# Mutating a nanobody against UPF0250 protein IMCC3088_1564

A phenylalanine on one of the target's strands was the landmark of this site, an aromatic ring among lysines and aliphatic side chains. The target was UPF0250 protein IMCC3088_1564 from Pseudomonadota, and the binder was a nanobody.

Target sequence: MSQPEPPKIEFPCDYPVKILGRQCDHFETTIFEIVETHAPGFDRAQISRKVSREGTFCSLTITITATGEPQLAAMHQALMDSGLVNMVI

Starting nanobody: EVQLVESGGGLVQPGGSLRLSCAASGFTIEGYAIAWFRQAPGKEREGVSGIVAFDGPTYYADSVKGRFTISSDNAKNTVYLQMNSLRPEDTAVYYCARVNSFRYWDLSTSGVDYWGKGTLVTVSS

In silico complex, binder last:
Amino acid sequence: MSQPEPPKIEFPCDYPVKILGRQCDHFETTIFEIVETHAPGFDRAQISRKVSREGTFCSLTITITATGEPQLAAMHQALMDSGLVNMVI
Amino acid sequence: EVQLVESGGGLVQPGGSLRLSCAASGFTIEGYAIAWFRQAPGKEREGVSGIVAFDGPTYYADSVKGRFTISSDNAKNTVYLQMNSLRPEDTAVYYCARVNSFRYWDLSTSGVDYWGKGTLVTVSS
């Protein structure tokens, strides 16, 4: 089904964003700057971070306060445009 | 060059099983999300199942939950779709896809950056 009705999300809400990309020294710093721009004030102490067994990939899960679809769409685009991110969930 | 090559399609009776394979080359599946889509004659391509190969979250369309299982073998750079309890309604060309945007609940085609060629599954008496 190519165009199902999207799930209802009541904004504002806590939204766990998962960001996956290649591990590098500035990966986290770059991602945090982008997320702060689009969702100011997220709690950096509560970020979940995973690195693949061989150290090639890094996954960050950041819970933000989502205020609407335009915010999420803009943030997803900025993350993809960084050149460091393979996927945003 | 990024390629996704599906195999394992064929003709099967209702209630039967098939296992589809998606062999990836030109990238490492562990760094991405891989999904299966399908397109029946006269219908739009629809999401079936998806996996984040790195850390394992999986997604299934409601119509296939409990019958289909997606998995990956990262050492072989391959994703599988085990299809059990097949019904005539499952008849379609099945496509493997690499997904770069996989937002909440939605296995839409808008997040696909590479498609495989497809493999035909026919469920018929």

Every structure and outcome here came from computational prediction of the interface, with nothing measured. Numbering is sequential along each chain rather than by an antibody scheme. All mutations were in the binder, and each mutant was built from the best design so far, called the template.

## 1. T28I+E30D

The T28I+E30D mutant's predicted affinity was higher than the starting design's. Both CDR1 positions lay against target Phe57 before and after. Isoleucine may have offered the ring a more hydrophobic partner, although neither mutation was tested alone. This mutant became the template.

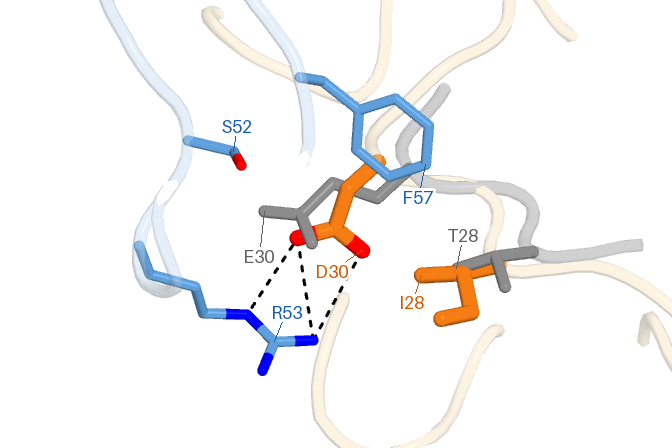
T28I+E30D near target Ser52, Arg53 and Phe57, with old side chains gray, new ones orange and target residues blue. These views use one predicted model apiece and draw its polar contacts as dashes; some don't hold up in repeat predictions, and the text doesn't count them.

## 2. R103D+Y104D

With R103D+Y104D, computed affinity fell below the template's. In CDR3, Arg103 had formed a salt bridge with target Glu69, and Tyr104 had rested on target Tyr15. Neither aspartate held a steady contact, so the likely cost was some mix of lost charge pairing and lost aromatic packing.

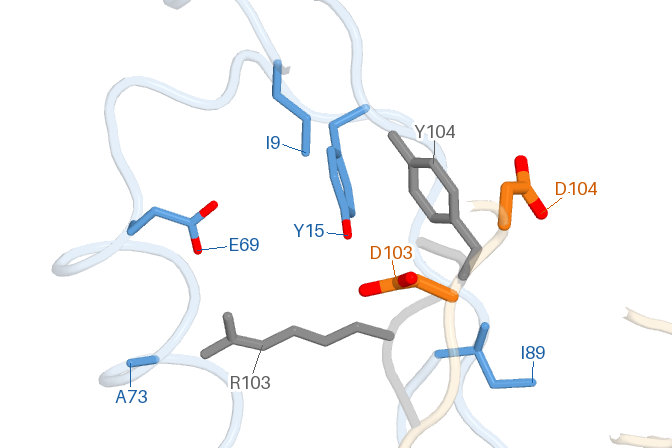
R103D+Y104D near target Tyr15, Glu69 and Ile89.

## 3. G31F+F54S

G31F+F54S was predicted to be a much weaker binder than the template. The backbone of Gly31 had hydrogen-bonded to target Asn86, while Phe54 in CDR2 had covered target Leu20, Lys50, Val51, Ser52, Phe57 and Ser59. The mutant could not be placed reliably, leaving added bulk at 31 and lost bulk at 54 both suspect.

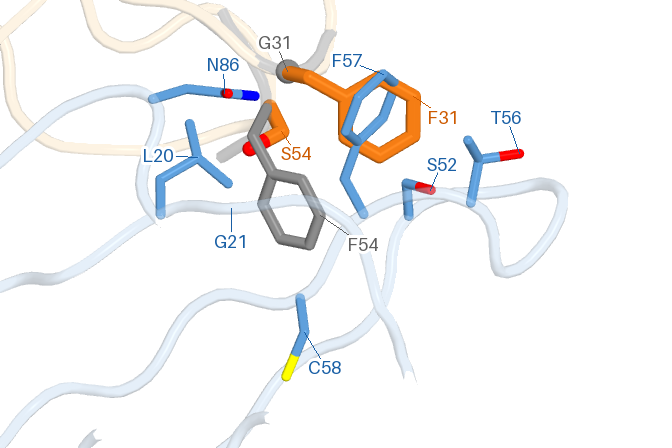
G31F+F54S laid onto the earlier pose, near target Leu20, Phe57 and Asn86.

## 4. F102D

The model said F102D weakened the interface. Phe102 had packed against target Ile89 and shared a backbone hydrogen bond with target Val88, whereas Asp102 only grazed target His76. The binder shifted, gaining contacts through CDR2 but losing packing on target Asn86 and Met80. A charged group probably suited this hydrophobic spot poorly.

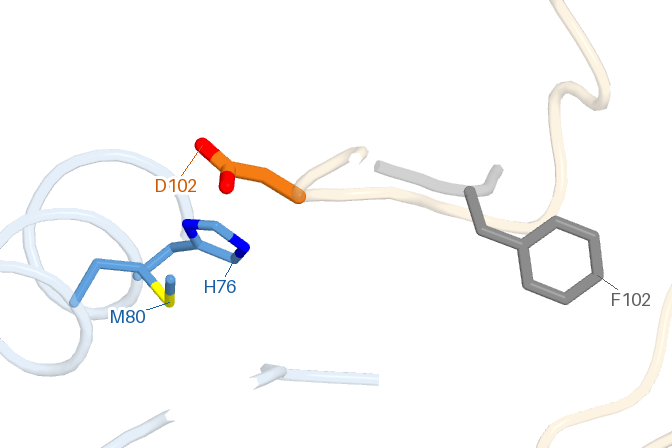
F102D near target His76 and Met80, with the old binder laid onto the new pose.

## 5. S101D

Predicted affinity for S101D was lower than the template's. Ser101 had brushed target Val88, and Asp101 made similarly faint contact with target His76. These contacts did little to explain the loss, though an unpartnered charge may have been costly.

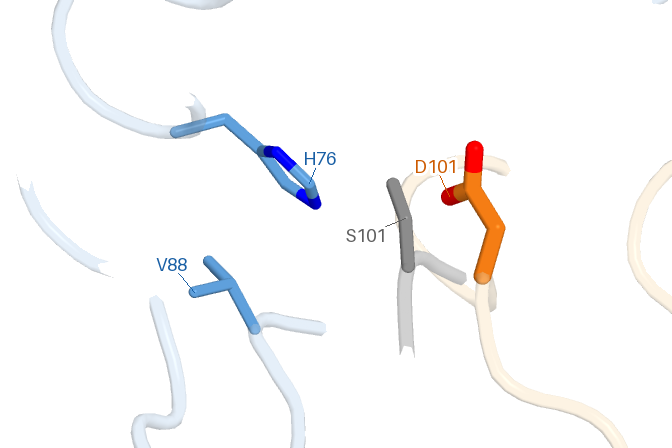
S101D near target His76 and Val88.

## 6. Y32D+F102Y

For Y32D+F102Y, modelled affinity dropped sharply. Tyr32 had leaned on target Asn86, and Phe102 had engaged target Val88 and Ile89. No trustworthy pose emerged, so the loss of one ring could not be separated from the addition of a hydroxyl to the other.

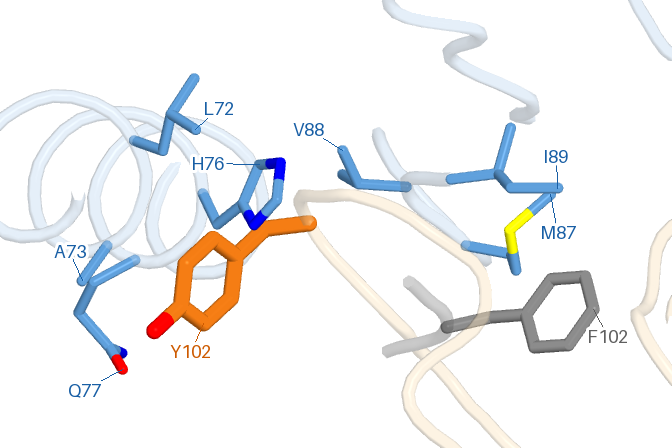
F102Y laid onto the earlier pose, near target His76, Val88 and Ile89.

## 7. G31Y+Y104L

G31Y+Y104L came out as a far weaker predicted binder, with no dependable placement on the target. The template had used Gly31 to bond with target Asn86 and Tyr104 to pack on target Tyr15. A ring at 31 may have crowded the approach, or leucine may have replaced tyrosine poorly.

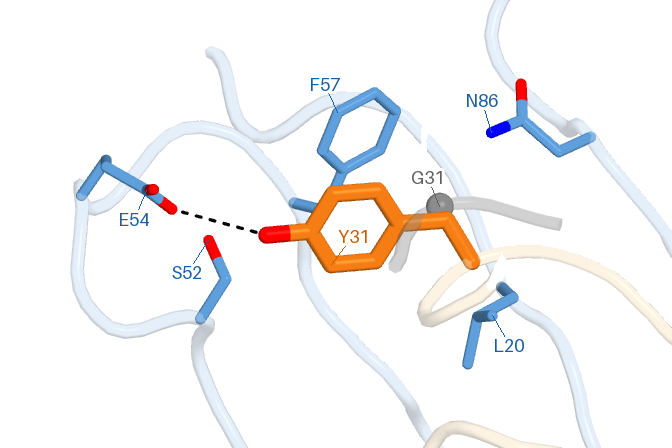
G31Y near target Leu20, Phe57 and Asn86.

## 8. Y32T

According to the model, Y32T greatly weakened the interface. Tyr32 had packed against target Asn86, and this single substitution left no convincing pose. Threonine was probably too short to supply that packing, or to support CDR1 as the ring had.

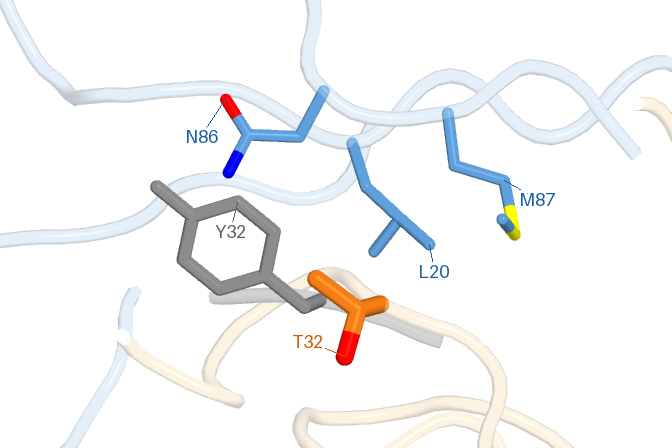
Y32T near target Leu20, Asn86 and Met87.

## 9. D30E+D55E

Predicted affinity for D30E+D55E was higher than the template's. The restored Glu30 still touched target Phe57 and formed a salt bridge with target Arg53. Glu55 kept the aspartate's salt bridge to target Lys18, adding packing on that lysine and target Lys50 and a hydrogen bond to target Ser59.

The extra methylenes plausibly helped the acids reach this basic patch, although binder Val52 lost contact with target Met87. Both mutations were carried forward, along with Ile28.

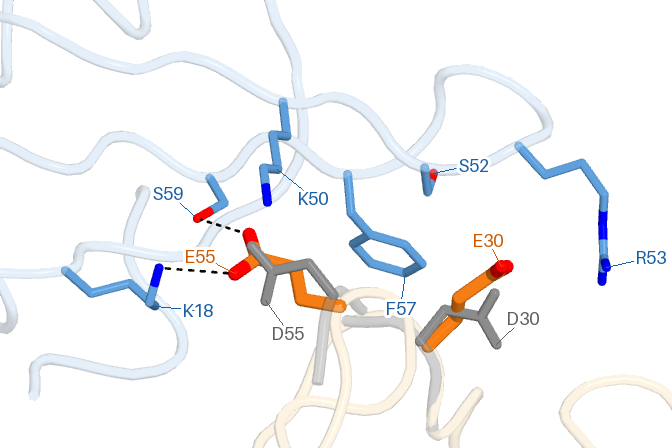
D30E+D55E near target Lys18, Lys50, Arg53 and Ser59.

## 10. F54L

With F54L, computed affinity improved over the template. Leu54 kept the ring's contacts with target Lys50, Val51 and Ser52 but gave up Leu20, Phe57 and Ser59, and binder Glu30 also left target Phe57.

Elsewhere, binder Val52 regained target Met87, while binder Tyr104 reached target Ile89 and hydrogen-bonded to the backbone of target Pro16. The smaller side chain may have let the other loops seat better. This became the template.

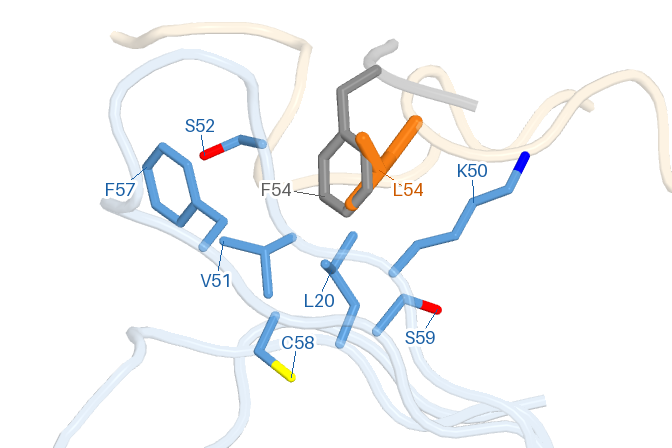
F54L near target Leu20, Lys50, Val51, Ser52 and Phe57.

## 11. L54F+E55Y

L54F+E55Y was expected to be the weaker binder. Phe54 recovered its broad footprint, and binder Glu30 returned to target Phe57. Tyr55 preserved packing on target Lys18 and Ser59 and the hydrogen bond to the serine, but lost the salt bridge. Phenylalanine had already fared worse than leucine, so the missing charge could not be blamed alone.

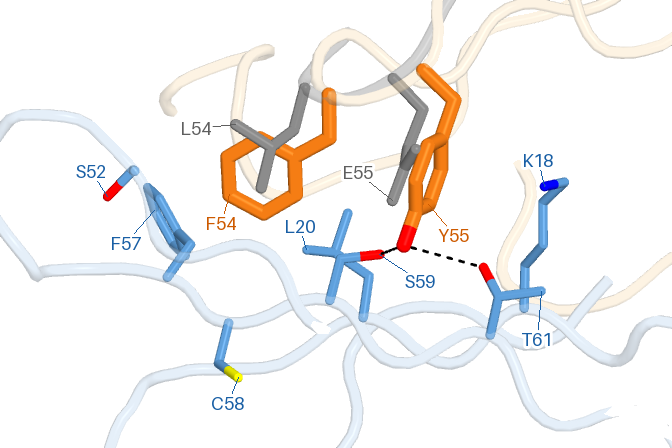
L54F+E55Y near target Lys18, Leu20, Phe57 and Ser59.

## 12. N100Y

The model said N100Y left interface strength about the same. Both asparagine and tyrosine packed on target Met80 and made a backbone hydrogen bond with target Val88. That bond needed no particular side chain, which may explain the tolerance. The template kept Asn100.

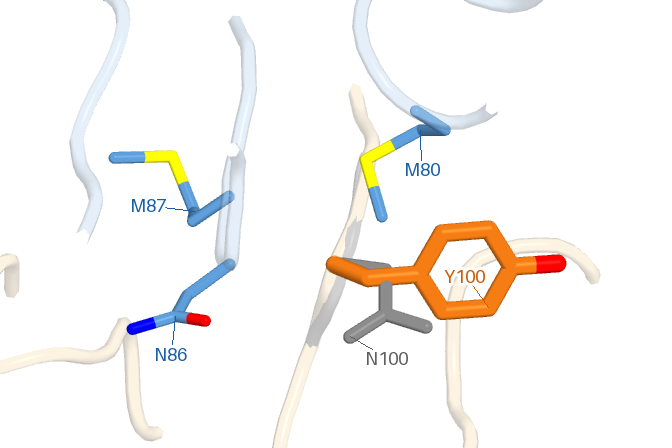
N100Y near target Met80, Asn86 and Met87.

## 13. A33Y+S101I

Predicted affinity for A33Y+S101I was far below the template's. Tyr33 touched target Met87, as alanine had. In this template, Ser101 had hydrogen-bonded to target His76 and the backbone of target Val88, but Ile101 made no stable contact.

Binder Asn100 lost target Met80 and Val88, and binder Thr58 lost target Ile89. New contacts from binder Glu30 and Trp105 apparently did not compensate. Either added bulk or the missing hydroxyl could have been responsible.

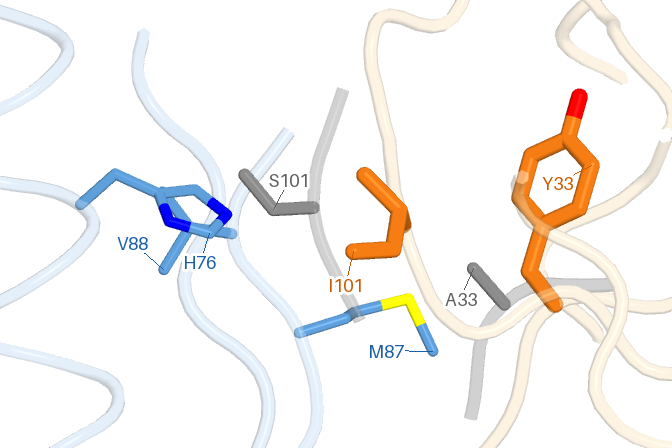
A33Y+S101I near target His76, Met87 and Val88.

## 14. A33Q+R103N

Under A33Q+R103N, computed affinity fell steeply, and the pose was unreliable. Ala33 had sat against target Met87. Arg103 had paired with target Glu69, packed on target Leu72 and hydrogen-bonded to target His76. Asparagine lacked that reach and charge, but glutamine may also have crowded the methionine.

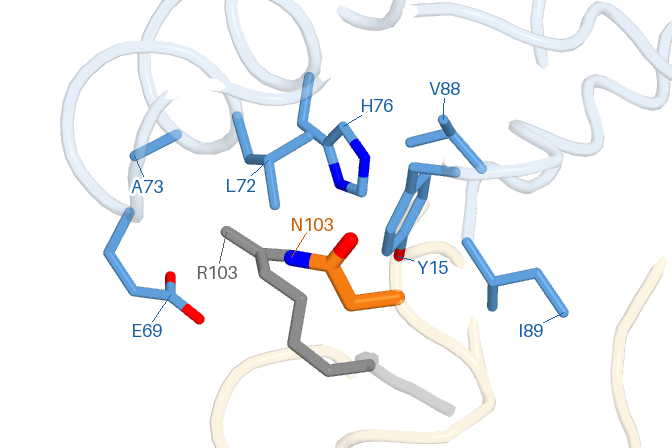
R103N laid onto the earlier pose, near target Glu69, Leu72 and His76.

## 15. G31V+W105H

G31V+W105H was a much weaker binder in the prediction. Val31 packed on target Leu20, Phe57 and Asn86 but lacked glycine's backbone hydrogen bond. Trp105 had spanned target Ile9, Phe11, Tyr15 and Leu72, whereas His105 only skimmed target Pro7.

The binder moved, exchanging several other contacts. Leaving that hydrophobic cluster probably hurt, though valine's share was unresolved.

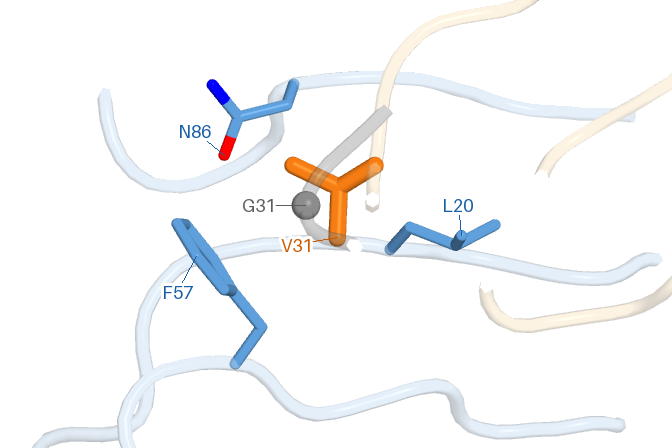
G31V near target Leu20, Phe57 and Asn86.

## 16. R103L+W105M

The model said R103L+W105M severely weakened the interface. Leu103 lay along target Leu72, Ala73 and His76 without arginine's salt bridge or hydrogen bond. Met105 reduced tryptophan's broad packing to a glancing contact with target Tyr15. Binder Tyr104 changed partners, and binder Glu55 lost packing on target Lys18. Hydrophobicity alone seemed insufficient to replace this pair.

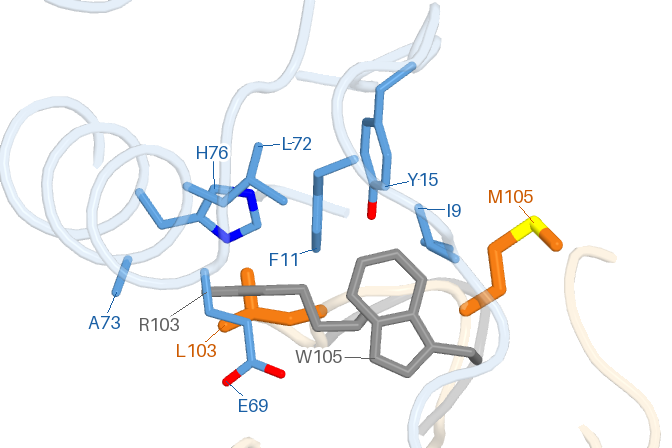
R103L+W105M near target Ile9, Phe11, Tyr15, Glu69, Leu72 and His76.

## 17. F102D

On the updated template, F102D gave far lower predicted affinity. Asp102 packed against target His76 in place of the ring's partner, target Ile89. The pose shifted again, costing packing by binder Tyr32, Thr58 and Asn100 despite gains at Glu30 and Val52. Two losses on different templates suggested that the ring helped hold the binder in position.

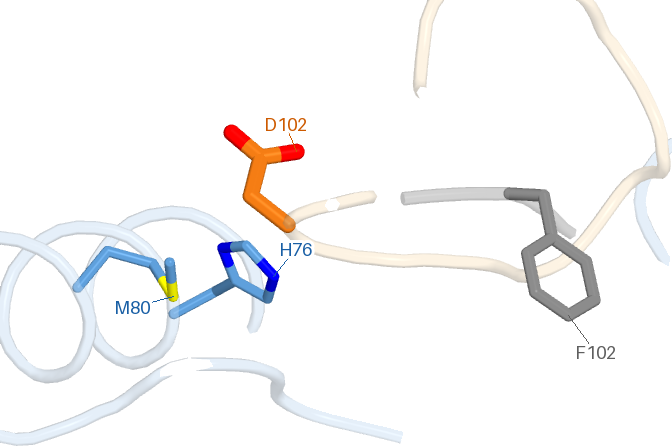
F102D near target His76 and Met80, with the old binder laid onto the new pose.

## The best design and what the target wanted

The best design was mutant 10, carrying T28I+F54L+D55E relative to the start. Its predicted binding was far better than the original's, with moderate confidence in the modelled interface.

Final nanobody: EVQLVESGGGLVQPGGSLRLSCAASGFIIEGYAIAWFRQAPGKEREGVSGIVALEGPTYYADSVKGRFTISSDNAKNTVYLQMNSLRPEDTAVYYCARVNSFRYWDLSTSGVDYWGKGTLVTVSS

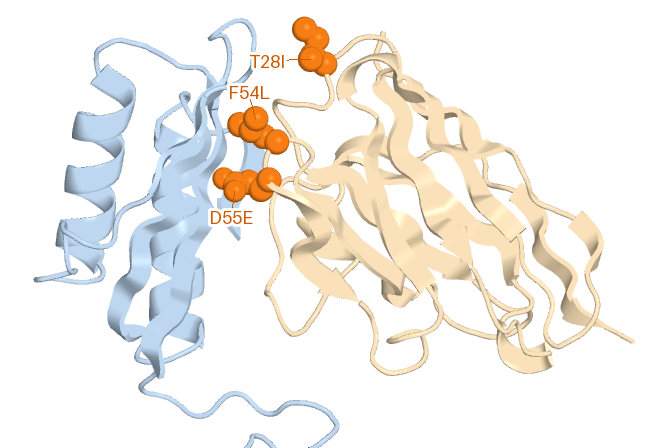
The final complex, with the target pale blue, the binder pale orange and side chains differing from the start as orange spheres.

In CDR1, the predictions favored Tyr32 against target Asn86 and retained Ile28 against target Phe57. Gly31 and Ala33 were safest left small, although every enlargement came with a second mutation. In CDR2, they favored leucine over phenylalanine at 54, and a long acid at 55 facing target Lys18.

In CDR3, they favored Ser101's hydroxyl near target His76, Phe102 on target Ile89, Arg103 opposite target Glu69, and the aromatic Tyr104 and Trp105 around target Tyr15. The evidence for 103 to 105 came only from paired mutations, while position 100 accepted either asparagine or tyrosine.

The clearest things to avoid in these models were aspartate at 101 or 102 and replacing the ring at 32 with threonine. Added bulk at 31 or 33, and loss of the arginine or aromatic rings in CDR3, also looked risky.